The target was PTS sugar transporter subunit IIA from Thermoanaerobaculum.

Target sequence: MRLDHLLLPEHVLLDIPARTREEVLYFVAQALERSGLVNSAEDLVDHLLEREKLGATVVGHEAAIPHCKLPSLKQVVVAFARTQEPVPFGPEPKDRARFFFFVLSPPDEPAAHLQVLAEIARLLRDRDVEAGLAKVKTPQELLVLLAKRDNA

Starting minibinder sequence: QKSLFDFLFEIMMDVFQDPLEKLGLNKAQIREVFRLFKEENPDLFNTDDVSDIDFDEIFERLKEIVKEYKQ

Co-folded model of the target and the binder:
């Protein structure tokens, strides 16, 4: 699956000034609401927070993959955010993240949901990809970084 | 640090929980079904390319294990 096909430039938020977990979630949820993919940013944040209670979505030192099932969706939605500074994003004080891949899925698409999560988790273990996430200056540069076929 | 296998397996259990509960299993039974699946497939995620993993086929196999487990 091609992440660069699922991720729209308007859903790539670079250097947002969020300092808390809820602020990160709201910045992204508001962007998705503005583009019409999500009916309510507040509802999406509630779903994401409920999912996070079941298990932290941090996957490495500065990355997290917040995800949830969202009944109103007809297809998988992906968003990306980079914060200006690492943000607390897990149960331990050391669980901080700066890079966030959001994955939202219809409840009846569990295999598609898993496939996207697996692709992101694999990419985040690649040191060149990880370094690139810190360096991209535009949404288009992010999409180019993600477009490598071998990364999928 | 968890292996890619362990990370993906944990997510898979989380994502497939609701569909399996609709088949009549409780959480303990679902955990046992996944344990049996893991035992059958110890190398499932030992691949360089996760795009080769067919999660639809995995779900079908999980449903077969449920049938065997309950019968």
């Amino acid at each position: 699956m091609r992440l660069d096909h699922l991720l729209l430039p308007e859903h790539v938020l670079l250097d947002i000034p969020a300092r808390t977990r809820e602020e990160v979630l709201y910045f992204v949820a508001q962007a998705l609401e503005r583009s019409g993919l999500v009916n309510s940013a507040e509802d999406l944040v509630d779903h994401l927070l409920e999912r996070e209670k079941l298990g932290a979505t941090v996957v490495g030192h500065e990355a997290a993959i917040p995800h949830c099932k969202l009944p109103s969706l007809k297809q998988v939605v992906v968003a990306f955010a980079r914060t200006q500074e690492p943000v607390p994003f897990g149960p331990e004080p050391k669980d901080r993240a700066r890079f966030f891949f959001f994955v939202l899925s219809p409840p009846d698409e569990p295999a598609a949901h898993l496939q996207v999560l697996a692709e992101i988790a694999r990419l985040l273990r690649d040191r060149d990809v990880e370094a690139g996430l810190a360096k991209v200056k535009t949404p288009q540069e992010l999409l180019v970084l993600l477009a490598k076929r071998d990364n999928a | 640090q968890k292996s890619l296998f362990d990370f993906l397996f944990e997510i898979m259990m989380d994502v497939f929980q609701d569909p399996l509960e609709k088949l009549g299993l409780n959480k303990a039974q679902i955990r046992e079904v996944f344990r049996l699946f893991k035992e059958e497939n110890p190398d499932l995620f030992n691949t360089d390319d996760v795009s080769d993993i067919d999660f639809d086929e995995i779900f079908e196999r999980l449903k077969e294990i449920v049938k065997e487990y309950k019968q």

All structures and binding effects described here were computed, and none was measured.

## Mutant 1

Leucine in place of the binder's Ile11, with valine in place of Thr47, was predicted to benefit binding, and both were kept. Ile11, in helix 1, had packed against the target's Leu114 and Leu117; leucine retained only Leu117, while the binder's Pro19 gained contact with the target's Pro110. Loop position 47 made no lasting contact either way. Helix 1 may have settled better, but neither replacement was tested alone.

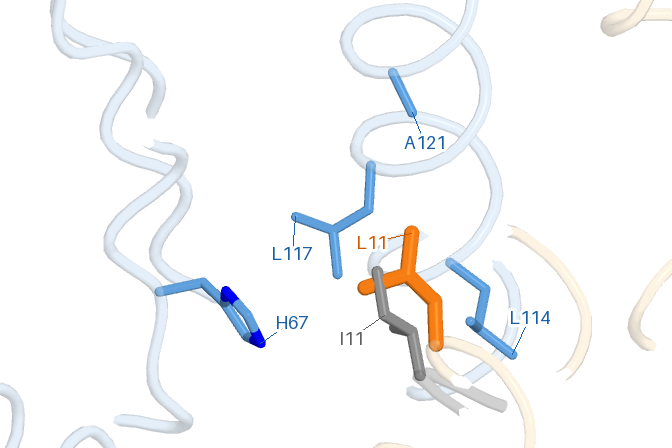
Leucine in place of Ile11 near the target's Leu114 and Leu117, with the old side chain gray, the new one orange and target residues blue. In every panel, a dashed line is a polar contact in that particular model; a bond that most other predictions lack is treated as absent in the text.

## Mutant 2

With isoleucine in place of Leu8 and tyrosine in place of Phe55, the binder was expected to bind more tightly, and it became the best design so far. Position 8 still rested on the target's Ala118, and position 55, in helix 3, still covered Ala111, Leu114, Gln115 and Ala118. Among other adjustments, the binder's Asp49 gained a salt bridge to the target's Arg122, which may have contributed.

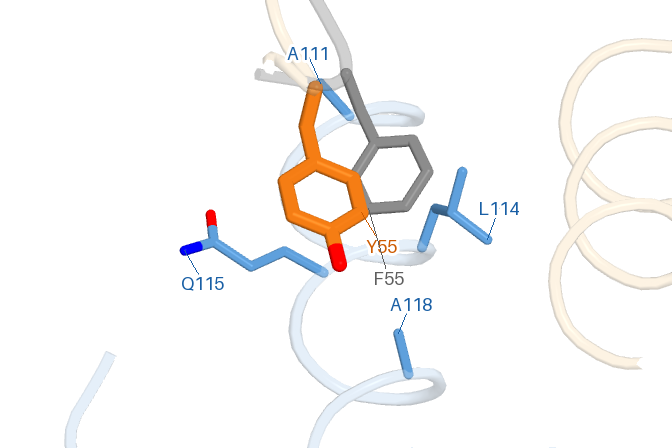
Tyrosine in place of Phe55, with the target's Ala111, Leu114, Gln115 and Ala118.

## Mutant 3

Phenylalanine in place of Leu4 and isoleucine in place of Val15 brought a large predicted loss in complex formation. Phe4 kept leucine's target partners, Ala121, Arg122 and Arg125, while Ile15 exchanged the target's Leu114 for Leu117. The backbone hydrogen bond between the binder's Lys2 and Arg125 disappeared. The added bulk may have disturbed helix 1.

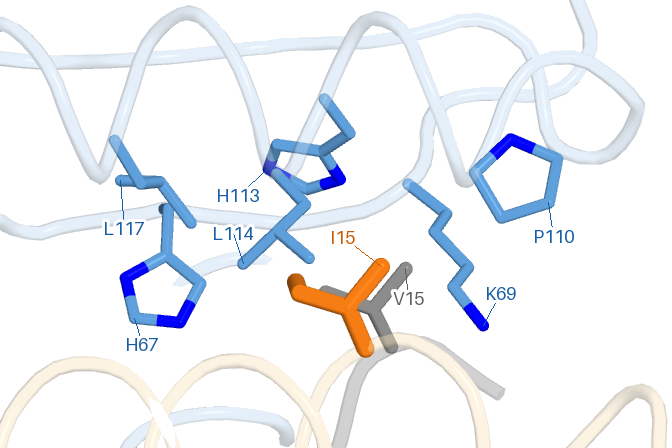
Isoleucine in place of Val15, with the target's Lys69, Pro110, His113, Leu114 and Leu117.

## Mutant 4

Glutamate in place of Leu11, with valine in place of Met12, was computed to be very harmful to binding. Glu11 still touched the target's Leu117 and added a salt bridge to Arg51 and a hydrogen bond to His67. However, Val12 scarcely reached the target's Leu114, on which methionine had packed, and the binder shifted. The polar bonds perhaps could not repay partly burying a charge and shortening its neighbor.

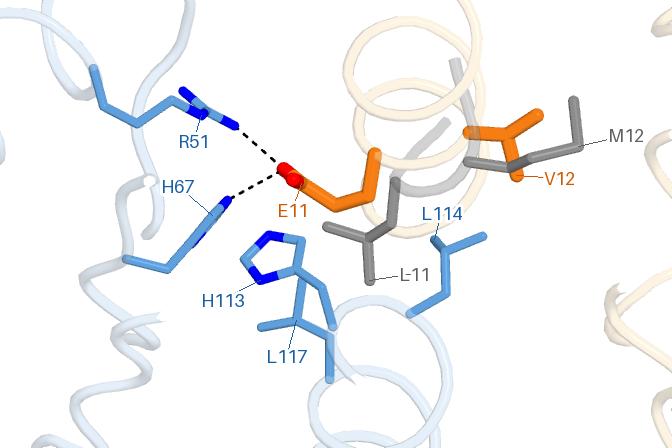
Glutamate and valine in place of Leu11 and Met12, with the target's Arg51, His67, Leu114 and Leu117.

## Mutant 5

The mutant with alanine in place of Val15 and asparagine in place of Asp49 was predicted to bind far more loosely than the best design so far. Val15 had packed on the target's Pro110, His113 and Leu114 and made a backbone hydrogen bond to Lys69; alanine kept only Leu114. Neutral Asn49 escaped the like charge of the target's Glu119 but gave up the Arg122 salt bridge. Either replacement could have caused the accompanying shift in position.

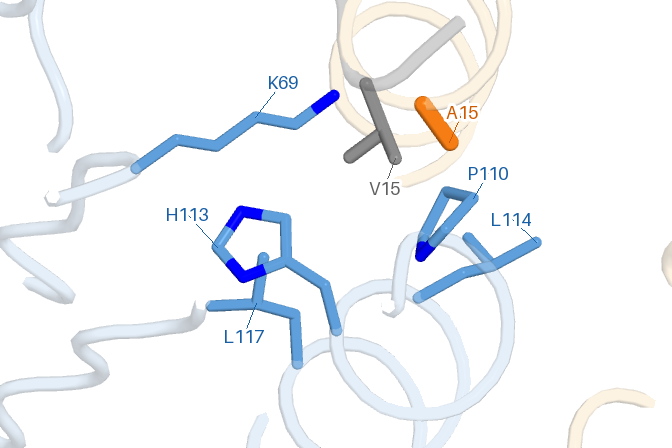
Alanine in place of Val15, with the target's Lys69, Pro110, His113 and Leu114.

## Mutant 6

Serine in place of Gln1 made little difference to modelled complex formation and was not kept. The terminal glutamine had only brushed the target's Arg125, so little was lost when serine made no persistent contact.

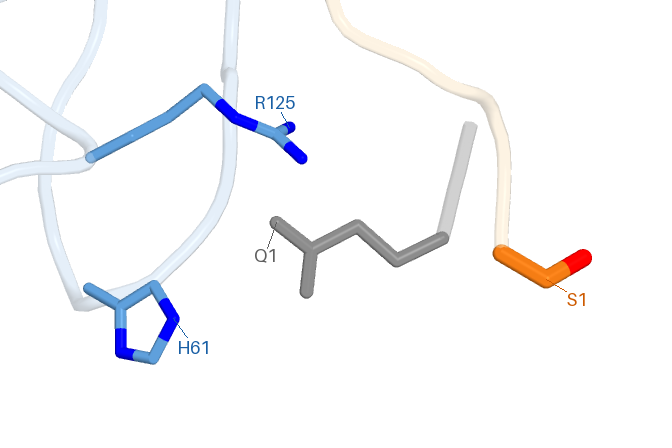
Serine in place of Gln1, with the target's His61 and Arg125.

## Mutant 7

For binding, isoleucine in place of the binder's Ser51 was predicted to be strongly detrimental. This loop serine had grazed the target's Glu119; isoleucine grazed both Glu119 and Arg122. The binder moved, and its Asp49 lost the salt bridge to Arg122. A branched hydrocarbon probably suited this charged edge poorly or altered the loop's shape.

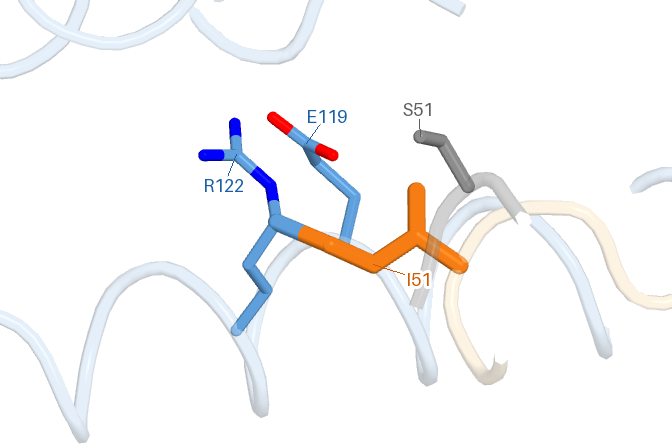
Isoleucine in place of Ser51 near the target's Glu119 and Arg122, with the old binder overlaid on the new pose.

## Mutant 8

Leucine in place of Lys2 and isoleucine in place of Phe7 left predicted affinity on par with the best design so far, which was retained. Position 2 kept its hydrogen bond to the target's Arg125, understandably for a bond made through the backbone. Phe7 had packed on the target's Val59 and Ala121, whereas isoleucine only skimmed Ala121 and Arg125. The ring thus appeared dispensable in this pairing.

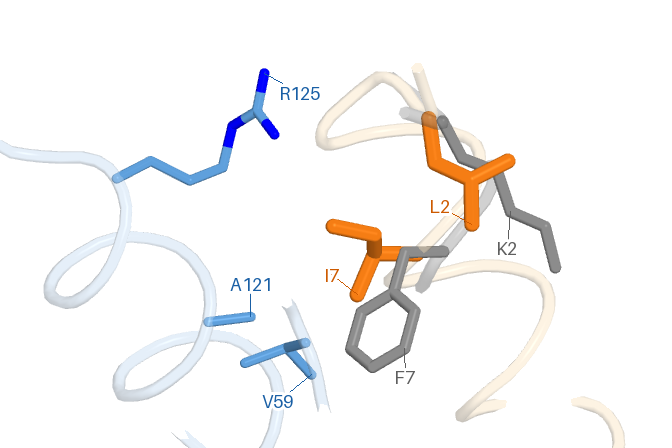
Isoleucine and leucine in place of Phe7 and Lys2, with the target's Val59, Ala121 and Arg125.

## Mutant 9

The computed consequence of alanine in place of Leu11 and phenylalanine in place of Val50 was a loss of affinity. Alanine hardly reached the target's Leu117, leucine's former partner. In the loop, Phe50 kept the target's Ala118 and Arg122 but traded Glu119 for Ala121 and Arg125, and the binder shifted. The ring may have crowded the binder's Leu4, which lost Arg122.

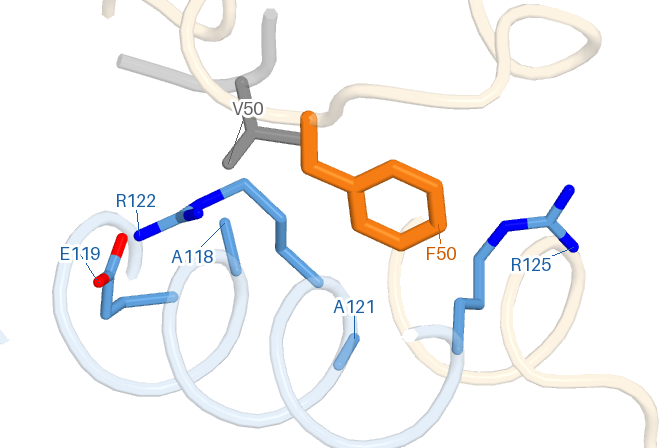
Phenylalanine in place of Val50, with the target's Ala118, Glu119, Ala121, Arg122 and Arg125.

## Mutant 10

Glutamine in place of Leu4, with phenylalanine in place of Ile58, was predicted to harm binding severely. No reliable complex emerged, so new contacts could not be assigned. Leu4 had lain against the target's Ala121, Arg122 and Arg125, while Ile58, in helix 3, had scarcely met Leu114. Lost nonpolar packing or crowding within the binder might have been responsible.

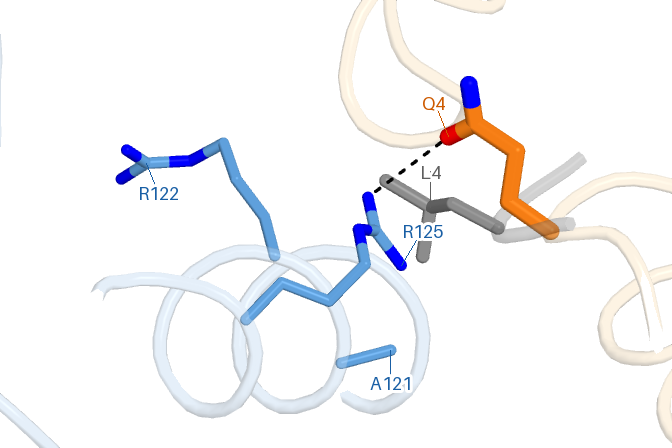
Glutamine in place of Leu4, with the target's Ala121, Arg122 and Arg125.

## Mutant 11

With glutamate in place of Asp14, binding was expected to be tighter, and this mutant became the best design so far. Glutamate preserved aspartate's salt bridge to the target's Arg51 and hydrogen bond to His67, and also packed against Arg51. Its extra methylene group presumably let it lie along the arginine while keeping the charges paired.

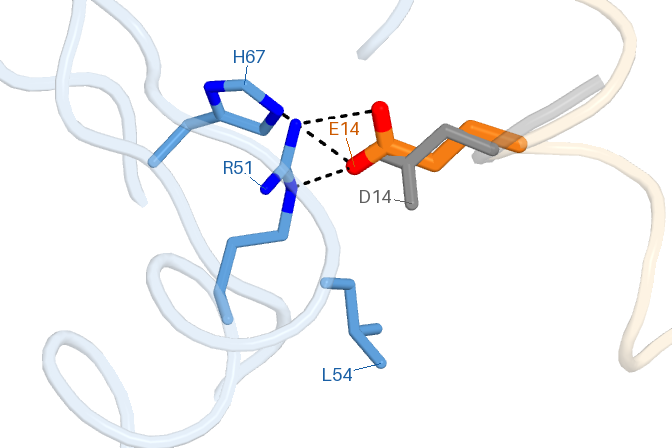
Glutamate in place of Asp14, with the target's Arg51, Leu54 and His67.

## Mutant 12

Threonine in place of Ile8 and glutamate in place of Leu11 caused a large computed loss in complex formation. The old side chains had packed on the target's Ala118 and Leu117, respectively; the mutant could not be placed with confidence. Polar groups probably suited this hydrophobic patch poorly.

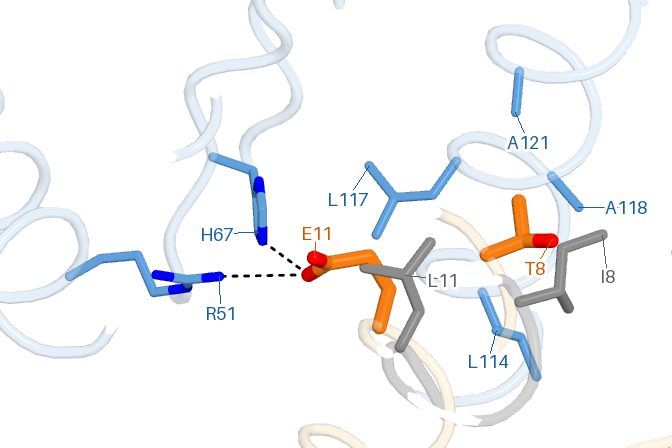
Threonine and glutamate in place of Ile8 and Leu11, with the target's Leu114, Leu117 and Ala118.

## Mutant 13

Isoleucine in place of Ser51, now alongside Glu14, was predicted to be very harmful. Where serine had brushed the target's Glu119, isoleucine packed on Arg122. The binder shifted, however, and its Met12 lost the target's Leu114 while Val15 lost Lys69 and His113. A local contact apparently came at the expense of helix 1.

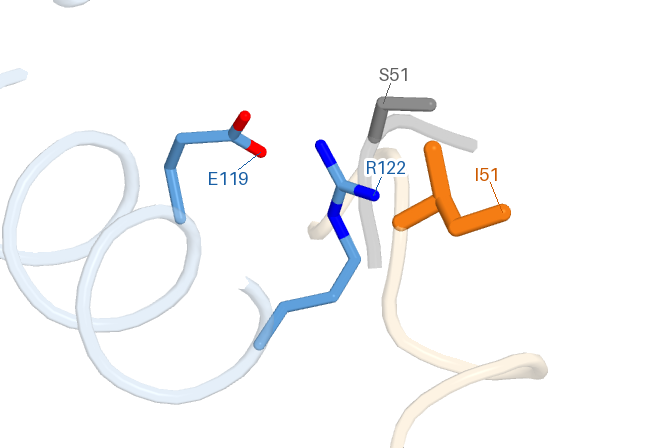
Isoleucine in place of Ser51, with the target's Glu119 and Arg122.

## Mutant 14

The mutant with glutamate in place of Asn41 and isoleucine in place of Ser51 was expected to bind far more loosely than the best design so far. Loop position 41 held no contact before or after. Ile51 left the target's Glu119 and just reached Arg122, and the displaced binder again lost Val15's contacts with the target's Lys69 and His113. Given its earlier behavior alone, Ile51 was the likelier cause.

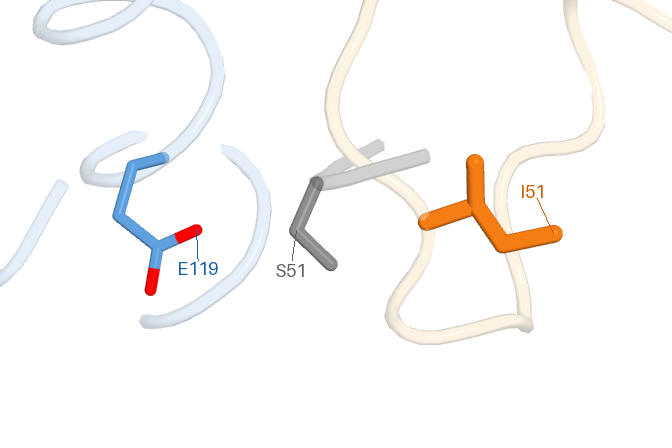
Isoleucine in place of Ser51, with the target's Glu119.

## Mutant 15

Aspartate in place of Glu32 and arginine in place of Glu40 produced a large predicted loss in complex formation. Neither helix 2 position held a target contact before or after, yet the binder shifted, weakening the engagement of its Met12 and Val15. Direct contacts did not explain this result.

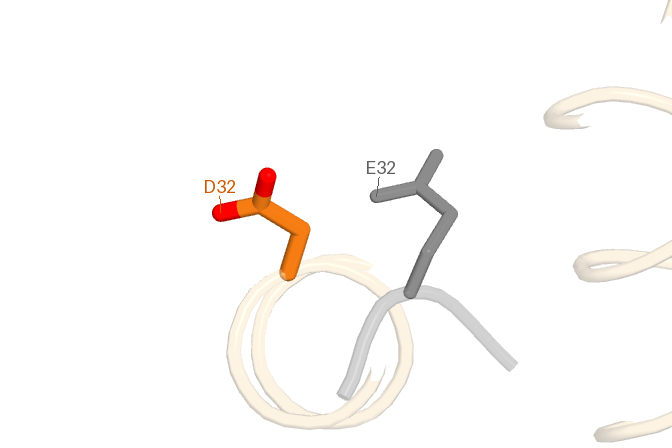
Aspartate in place of Glu32, with no target residue near enough to draw.

## Mutant 16

For binding, serine in place of Gln1, now alongside Glu14, was predicted to be inconsequential and was not kept. Neither side chain maintained contact with the target.

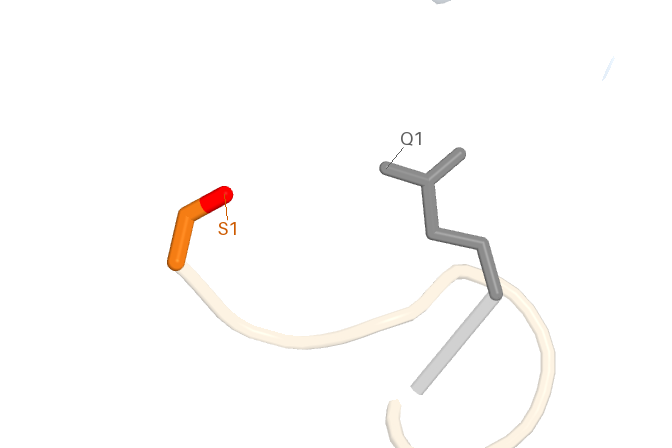
Serine in place of Gln1, with the old binder overlaid on the new pose and no target residue near enough to draw.

## Mutant 17

With tryptophan in place of Ser3 and arginine in place of Ile8, predicted binding was far weaker, and no dependable binding arrangement emerged. Ser3 had only brushed the target's Arg125, whereas Ile8 had packed on Ala118. A long cation probably fitted badly there, near the target's Arg122, although the bulky tryptophan may have contributed.

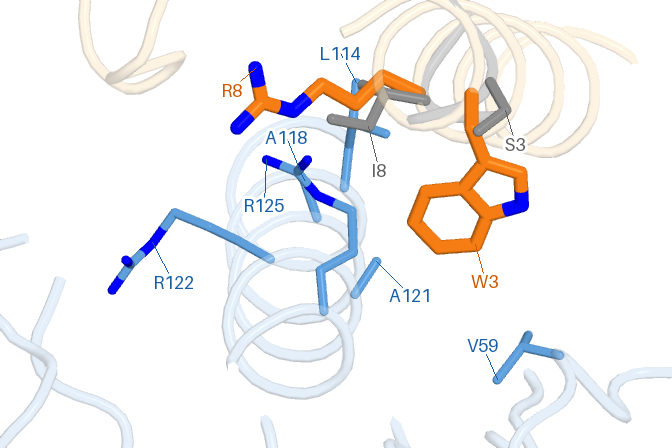
Tryptophan and arginine in place of Ser3 and Ile8, with the target's Ala118, Arg122 and Arg125.

## The resulting design

The best design overall was mutant 11, carrying Ile8, Leu11, Glu14, Val47 and Tyr55. It was predicted to bind far better than the starting binder, with a confidently modelled interface.

Final sequence: QKSLFDFIFELMMEVFQDPLEKLGLNKAQIREVFRLFKEENPDLFNVDDVSDIDYDEIFERLKEIVKEYKQ

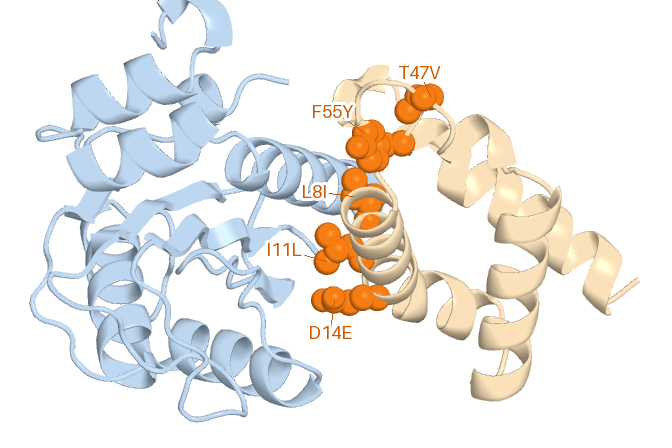
The final complex, with the target pale blue, the binder pale orange and side chains differing from the start as orange spheres.

The predictions favored a binder that covered the target's helical surface from Pro110 to Arg125 with nonpolar side chains of moderate size. The binder's Leu4 lay on Ala121 and the neighboring arginines, Ile8 and Val50 on Ala118, Leu11 on Leu117, Met12 on Leu114, and Val15 on Pro110, His113 and Leu114. Phe16 and Pro19 met Pro110, and an aromatic ring at binder position 55 spanned Ala111 to Ala118.

Acidic residues were favored at the edges: the binder's Glu14 against the target's Arg51 and His67, the only gain traced to a single replacement, and Asp49 against Arg122. Binder positions 1, 2 and 7 appeared tolerant.

The predictions most clearly disfavored isoleucine in place of the binder's Ser51. From paired replacements, they also argued against polar or charged side chains at binder positions 4, 8 and 11, smaller ones at 11, 12 and 15, and bulkier ones at 4, 15 and 50. Even replacements away from the interface, in helix 2, could sharply weaken modelled binding.